The target is an archaeal member of the HIT (histidine triad) protein family. The site on it combines a short helical stretch with neighbouring loops, mixing hydrophobic and charged side chains.

Target sequence: MENCIFCKIIKGEIPAAKVYESDKFLAFLDISPCNKGHTLIIPKEHYVSLNEIPNEDGKEFGELQIKLAKSVMEATNAGGFNLLLNDGKVAGQEVMHAHLHIQPRFNTDEFSYKWTHTKYEEGEIQKFQDKIKEFLQ

Starting nanobody: QLQLVESGGGLVQAGGSLRLSCTASGSTYWEGWFRQGPGKEREFVASILVSGRSTYYVDSVKGRFTISRDNAKNTLYLQMNSLKSEDTAVYYCAAVARDGGGLKLHWGKGTRVTVSS

Backbone model:
Amino acid sequence: MENCIFCKIIKGEIPAAKVYESDKFLAFLDISPCNKGHTLIIPKEHYVSLNEIPNEDGKEFGELQIKLAKSVMEATNAGGFNLLLNDGKVAGQEVMHAHLHIQPRFNTDEFSYKWTHTKYEEGEIQKFQDKIKEFLQ
Amino acid sequence: QLQLVESGGGLVQAGGSLRLSCTASGSTYWEGWFRQGPGKEREFVASILVSGRSTYYVDSVKGRFTISRDNAKNTLYLQMNSLKSEDTAVYYCAAVARDGGGLKLHWGKGTRVTVSS
């Protein structure tokens, strides 16, 4: 897409520090990292949401996440990592091209990942369980 | 909506110099210059990360062009030295900025640079 920075990177029109490329996926360093070594994995097709990625590509996507997370950890000597995909504006997606963050973490870093907790009413957890299972196909 | 206002294009002799400017109306994260020569596709020239000041150049301009910015004026520059006829193009300012739909690439209208022999 003409206004998508990730599409421009895929086409080679904007340079990026690429670390992996296949027919379906590209991985490269985030230019505004949370910590050095912060890496992005993107589909080459312009999908906005994770839900648009074909199931047949899901195997490579899963394997790539594991492989690259290990590589990033080894290269940065990080104490841990986050895998983060923001899907939709309400979840904080800012570039509307699906992308997964691999964020190396250190004891002294400034990164913060927290959420508030809520509670189920009586019987409510079972209702959500049933609904999710219903749509799993 | 982010506005990008370019200036500094013109006619210049080969071997000469020219400085392009681009003023942004708001905050940006990444800024760059592209150019489109006669009968050619638009190509990347140079870019700068706004926060870290890291720069990148296409090989054909390395050592001749310098990208920089003035943070106080929110203005991007391209200093073009040792100009060649093949540098003749419309030069476009581009920037990544947040708008209502997220982070997007924004384009200026372009400024023409003509290098005569």

All structures and binding effects here are computational predictions, with no experiments behind them. Numbering runs sequentially along each chain rather than by an antibody scheme, and residues belong to the nanobody unless marked as the target's. Each design is built on and compared with the current lead, initially the starting nanobody.

## Design 1: two phenylalanines

L49 rests on target I31, while L103 contacts target E94 and V95 and forms a backbone hydrogen bond with that glutamate. What does L49→F + L103→F do?

Predicted affinity decreases sharply, and no reliable binding pose emerges. The rings may be too bulky, though either replacement could be responsible.

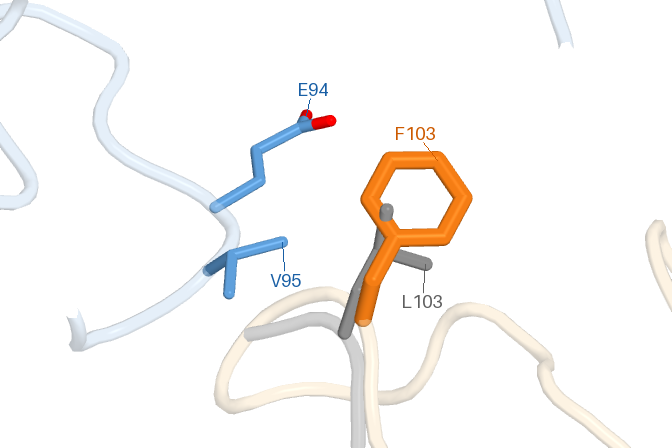
L103→F beside target E94 and V95, with the old side chain gray, the new one orange and target residues blue. Each close-up shows one of several predicted models, with close polar atoms joined by dashes; the text follows the consensus of the predictions, so the two can differ.

## Design 2: adjacent glycines

G101 only grazes target K89, E94 and M96, and G102 brushes target E94. What comes of G101→D + G102→M?

Predicted affinity is about the same, so the current lead stays. D101 forms a salt bridge with target K89, and M102 lies against target K89, E94 and M96. Lost hydrogen bonds, from G100 to target K89 and L105 to target N3, may offset these additions.

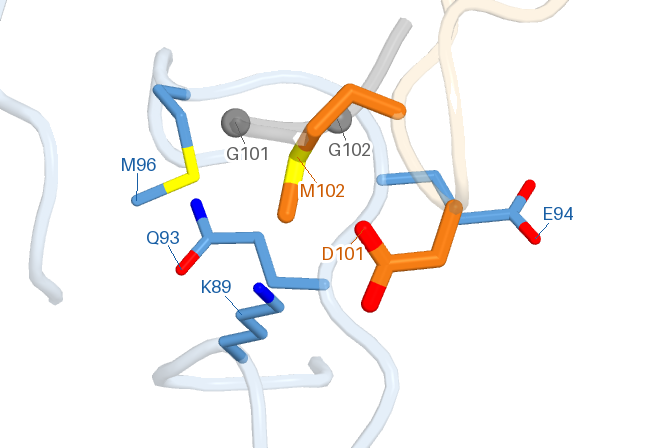
G101→D + G102→M near target K89, Q93, E94 and M96.

## Design 3: charges by the helix

V96 touches target I5, and L105 meets target N3, I5 and K8. How does V96→D + L105→K fare?

There is a large predicted loss, with no dependable pose. Burying charges beside the hydrophobic target I5 is probably costly.

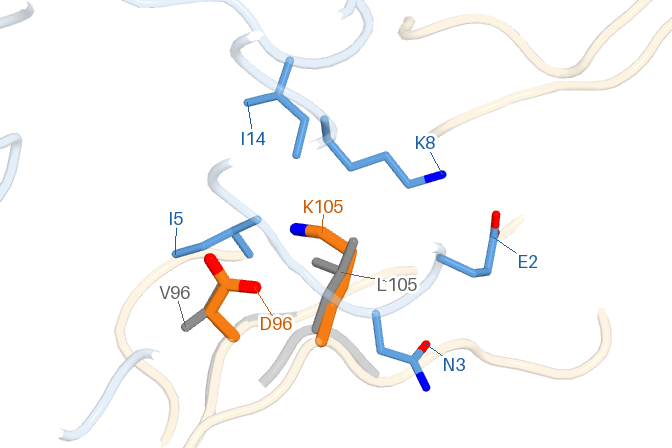
V96→D + L105→K, overlaid on the earlier pose, near target N3, I5 and K8.

## Design 4: positions 49 and 105

With L49 against target I31 and L105 against target N3, I5 and K8, what follows from L49→F + L105→T?

The nanobody is predicted to bind far more weakly and cannot be placed with confidence. Sharing L49→F with design 1 makes that ring a suspect, but the smaller, polar threonine could also matter.

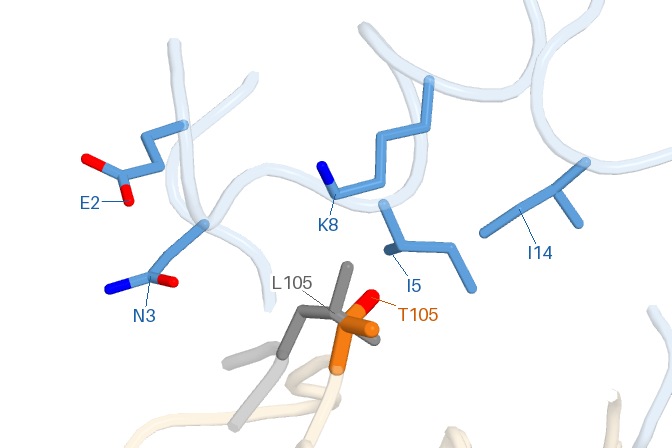
L105→T near target N3, I5, K8 and I14.

## Design 5: two isoleucines

V96 sits on target I5, and L103 on target E94 and V95. What happens with V96→I + L103→I?

Predicted affinity increases, making this the current lead. Both positions keep their partners, including the backbone bond to target E94. Elsewhere, F34 leaves target I14, G100 loses its bond to target K89, and L105 stops packing against target N3. The contacts do not explain the gain, though one or both isoleucines may fit more snugly.

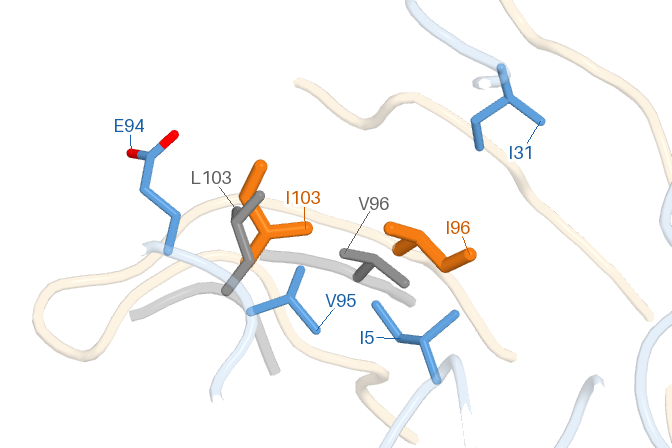
V96→I + L103→I among target I5, I31, E94 and V95.

## Design 6: position 102

G102 makes only glancing contact with target E94. What does G102→L change?

This design is predicted to bind more tightly and is carried forward. L102 settles against target M96, probably burying more hydrophobic surface. Methionine reaches it too in design 2, without a net gain, but there D101 and lost hydrogen bonds complicate the comparison.

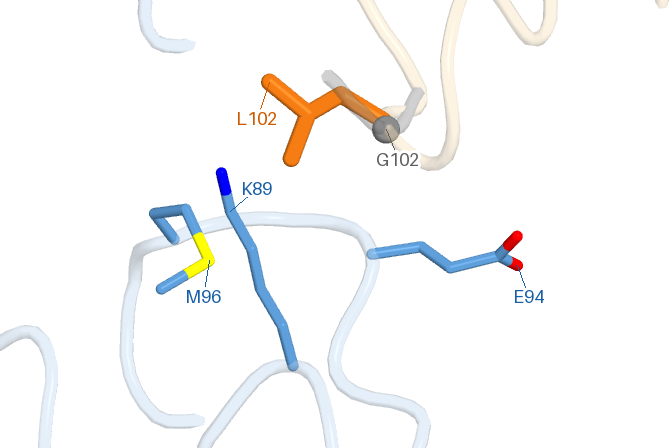
G102→L beside target K89, E94 and M96.

## Design 7: positions 29 and 49

Y29 skims target I31 and S32, while L49 leans on target I31. How does Y29→L + L49→I compare?

Predicted affinity is higher, and both replacements join the current lead. The contacts are essentially unchanged, leaving the cause unclear. A better fit of I49 against target I31 is one possibility.

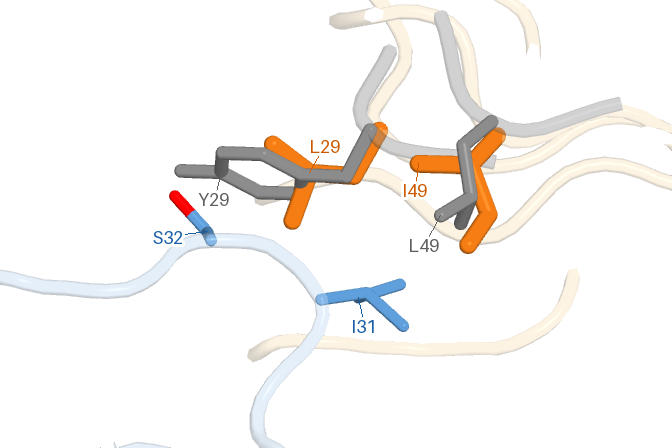
Y29→L + L49→I beside target I31 and S32.

## Design 8: positions 30 and 103

W30 spans target I14 and I31, and I103 contacts target E94 and V95. What is the effect of W30→A + I103→L?

Predicted affinity decreases. A30 hardly reaches target I31, and L103 keeps its backbone bond but packs only against target V95. L29 gains contact with target S32, apparently too little to make up for the lost packing.

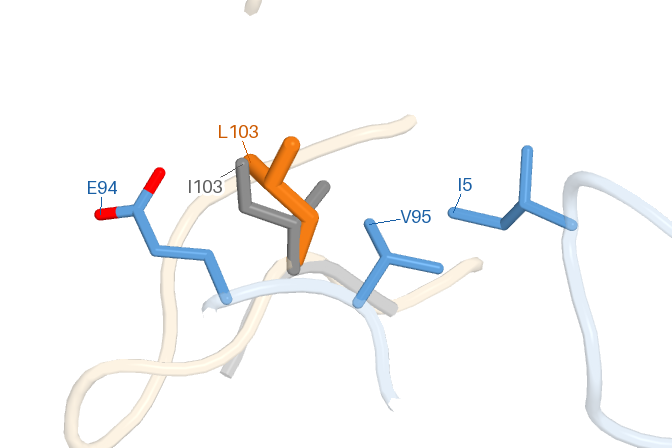
I103→L near target I5, E94 and V95.

## Design 9: positions 30 and 49

W30 and I49 both cover target I31, with W30 also reaching target I14. What about W30→A + I49→L?

A large predicted loss follows. L49 still meets target I31, but A30 scarcely does. Removing the indole ring probably uncovers this hydrophobic patch, and reversing the earlier replacement at 49 may add to the cost.

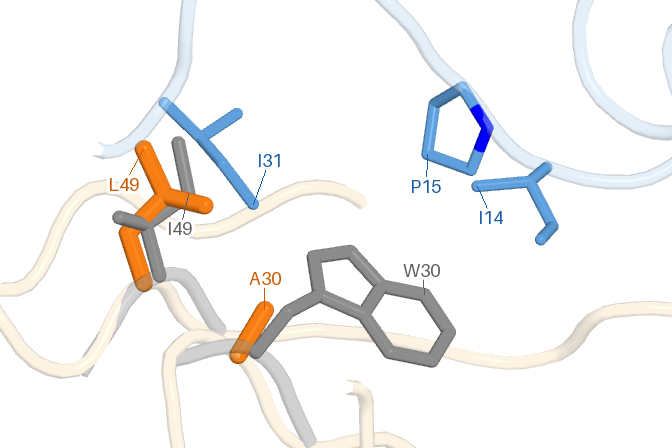
W30→A + I49→L near target I14, P15 and I31.

## Design 10: positions 30 and 54

W30 lies across target I14 and I31, whereas S54 has no consistent partner. Where does W30→A + S54→T lead?

Predicted affinity is much lower. The pose shifts, and neither new residue holds a lasting target contact. The recurring losses with A30 suggest that tryptophan anchors the nanobody, although it is never replaced alone.

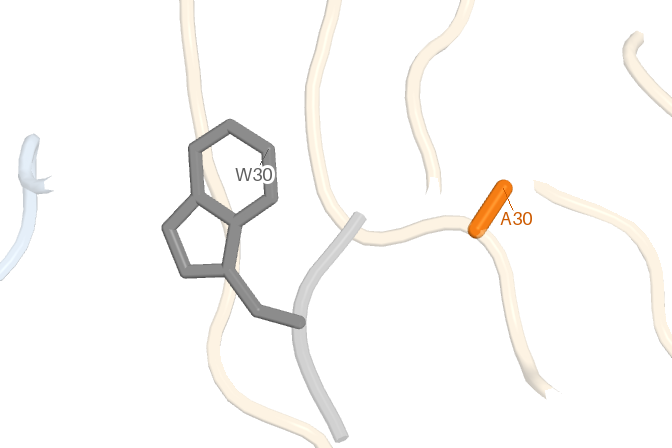
W30→A, with the old nanobody overlaid on the new pose and no target residue near enough to draw.

## Design 11: positions 30 and 101

W30 covers target I14 and I31, and G101 brushes target Q93 and E94. What does W30→Y + G101→T bring?

The design is predicted to bind much more weakly. Y30 keeps both partners and T101 remains peripheral, but I103 loses target V95. Tyrosine may cover the patch less fully, or threonine may strain a loop that glycine leaves flexible.

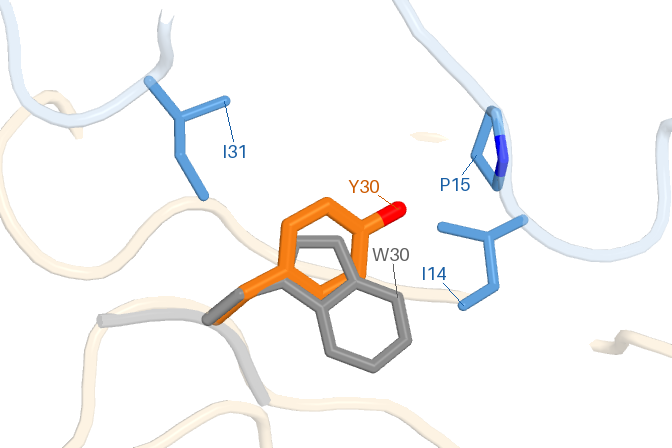
W30→Y beside target I14, P15 and I31.

## Design 12: lysine and glutamate

In the current lead, L102 contacts target E94 and M96, and L105 contacts target K8 and I14. How does L102→K + L105→E turn out?

Predicted affinity decreases steeply. E105 forms a salt bridge with target K8 but loses target I14, while K102 merely grazes target E94. An exposed ion pair probably cannot repay the lost hydrophobic packing.

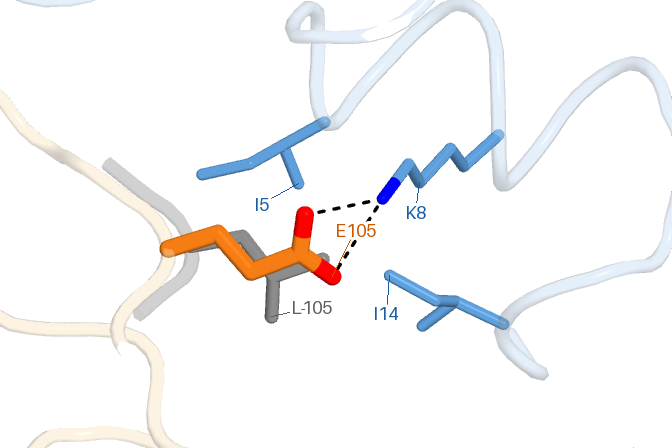
L105→E near target I5, K8 and I14.

## Design 13: positions 47 and 103

S47 lightly touches target P15, and I103 rests on target E94 and V95. What results from S47→Y + I103→V?

The predicted loss is large. Y47 presses against target P15, V103 keeps its partners, and F34 regains target I14. However, W30 loses target I14 and L102 loses target E94, suggesting that the new shapes disturb neighbouring contacts.

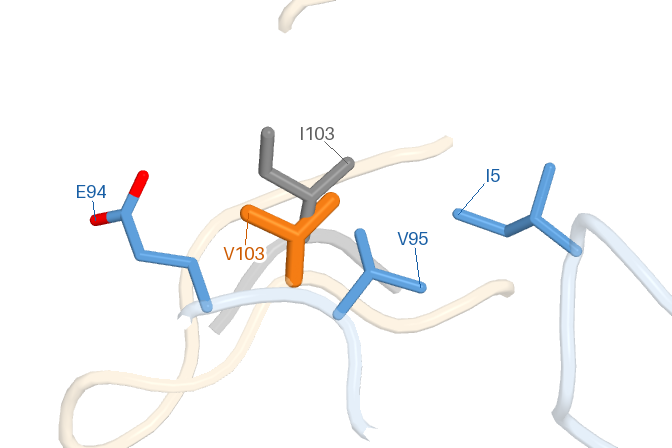
I103→V beside target I5, E94 and V95.

## Design 14: positions 103 and 105

I103 meets target E94 and V95, while L105 lies against target K8 and I14. What if the replacements are I103→L + L105→K?

Predicted affinity is far lower. L103 keeps the backbone bond and contacts target I5 and V95. K105 retains both partners but puts a positive charge near target K8, so repulsion likely contributes.

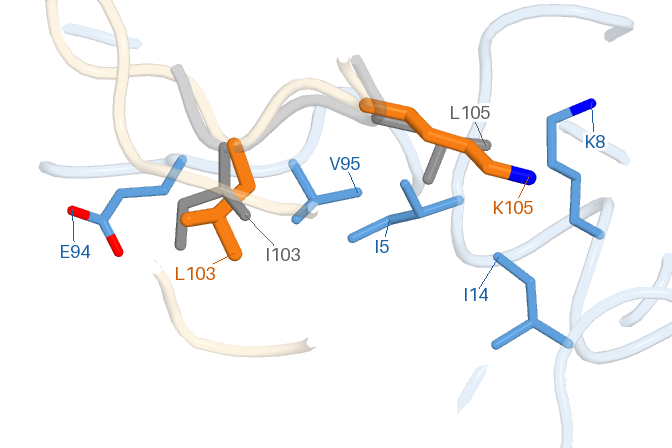
I103→L + L105→K among target I5, K8, I14, E94 and V95.

## Design 15: positions 56 and 101

Y56 rests on target P15, and G101 skims target Q93 and E94. What does Y56→I + G101→Y do?

Predicted affinity hardly moves, and neither replacement is kept. I56 still contacts target P15, and Y101 reaches target K89 and M96. That added packing may be cancelled as L102 loses target E94 and I103 loses target V95.

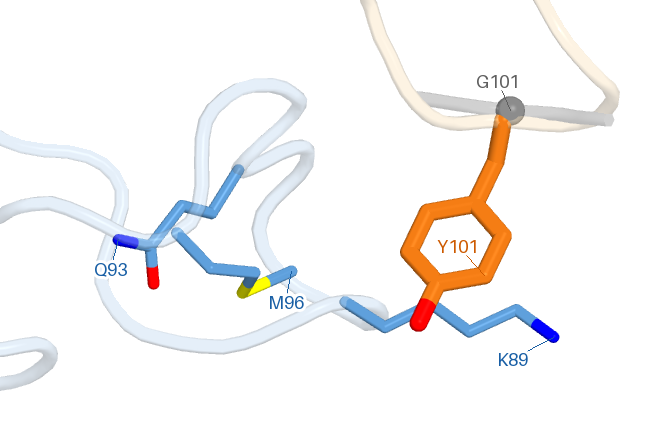
G101→Y near target K89, Q93 and M96.

## Design 16: position 56

Y56 sits against target P15. How does Y56→W fare?

Predicted affinity is essentially unchanged, so the current lead stands. W56 touches the same proline, which seems to accept several hydrophobic partners without rewarding extra size.

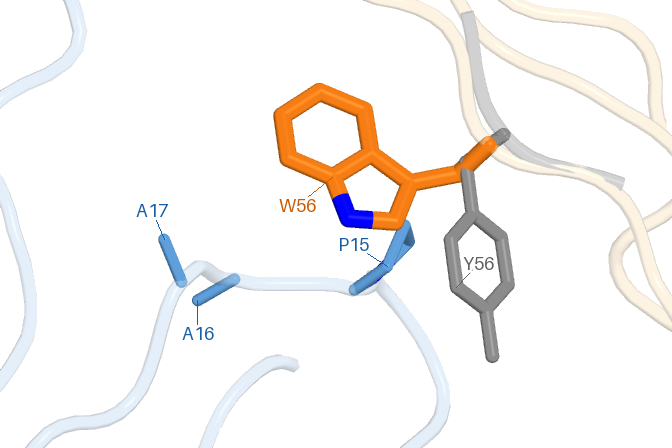
Y56→W beside target P15, A16 and A17.

## Design 17: position 103

I103 contacts target E94 and V95, bonding to the glutamate's backbone. What happens with I103→R?

This single replacement gives a large predicted loss. R103 keeps the backbone bond and adds a salt bridge with target E94, but gives up packing against both partners. A compact hydrophobic fit appears to matter more here than complementary charge.

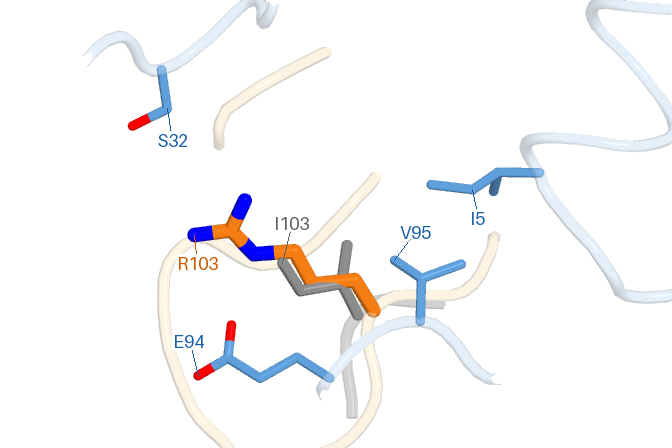
I103→R among target I5, S32, E94 and V95.

## The resulting nanobody

Which design comes out best?

Design 7 does, carrying Y29→L + L49→I + V96→I + G102→L + L103→I. It is predicted to bind far more tightly than the starting nanobody, with a confidently modelled interface.

Final sequence: QLQLVESGGGLVQAGGSLRLSCTASGSTLWEGWFRQGPGKEREFVASIIVSGRSTYYVDSVKGRFTISRDNAKNTLYLQMNSLKSEDTAVYYCAAIARDGGLIKLHWGKGTRVTVSS

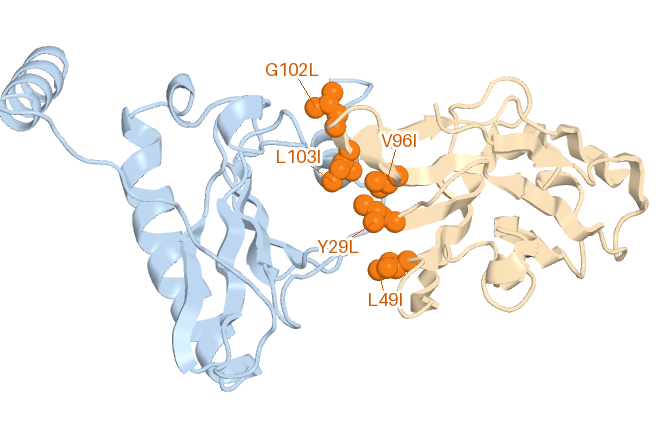
The final complex, with the target pale blue, the nanobody pale orange and side chains that differ from the start as orange spheres.

What does this target want from a binder?

The predictions favor closely fitted hydrophobic side chains: W30 across target I14 and I31, I49 on target I31, I96 on target I5, and L105 against target K8 and I14. F44 and Y56 cover target P15, with some latitude at 56. Around target E94, they favor a salt bridge from R98, a backbone bond from I103, which also packs against target V95, and L102 reaching target M96. Only G102→L has its predicted gain isolated, since the other retained replacements come in pairs.

The predictions argue against trading this packing for charge, most clearly at 103 and, in paired replacements, at 96, 102 and 105. Designs that shrink W30 or put aromatic rings at 47, 49 or 103 also have lower predicted affinity, though each carries a second replacement. A new contact, even a salt bridge, brings little predicted benefit when it displaces existing packing.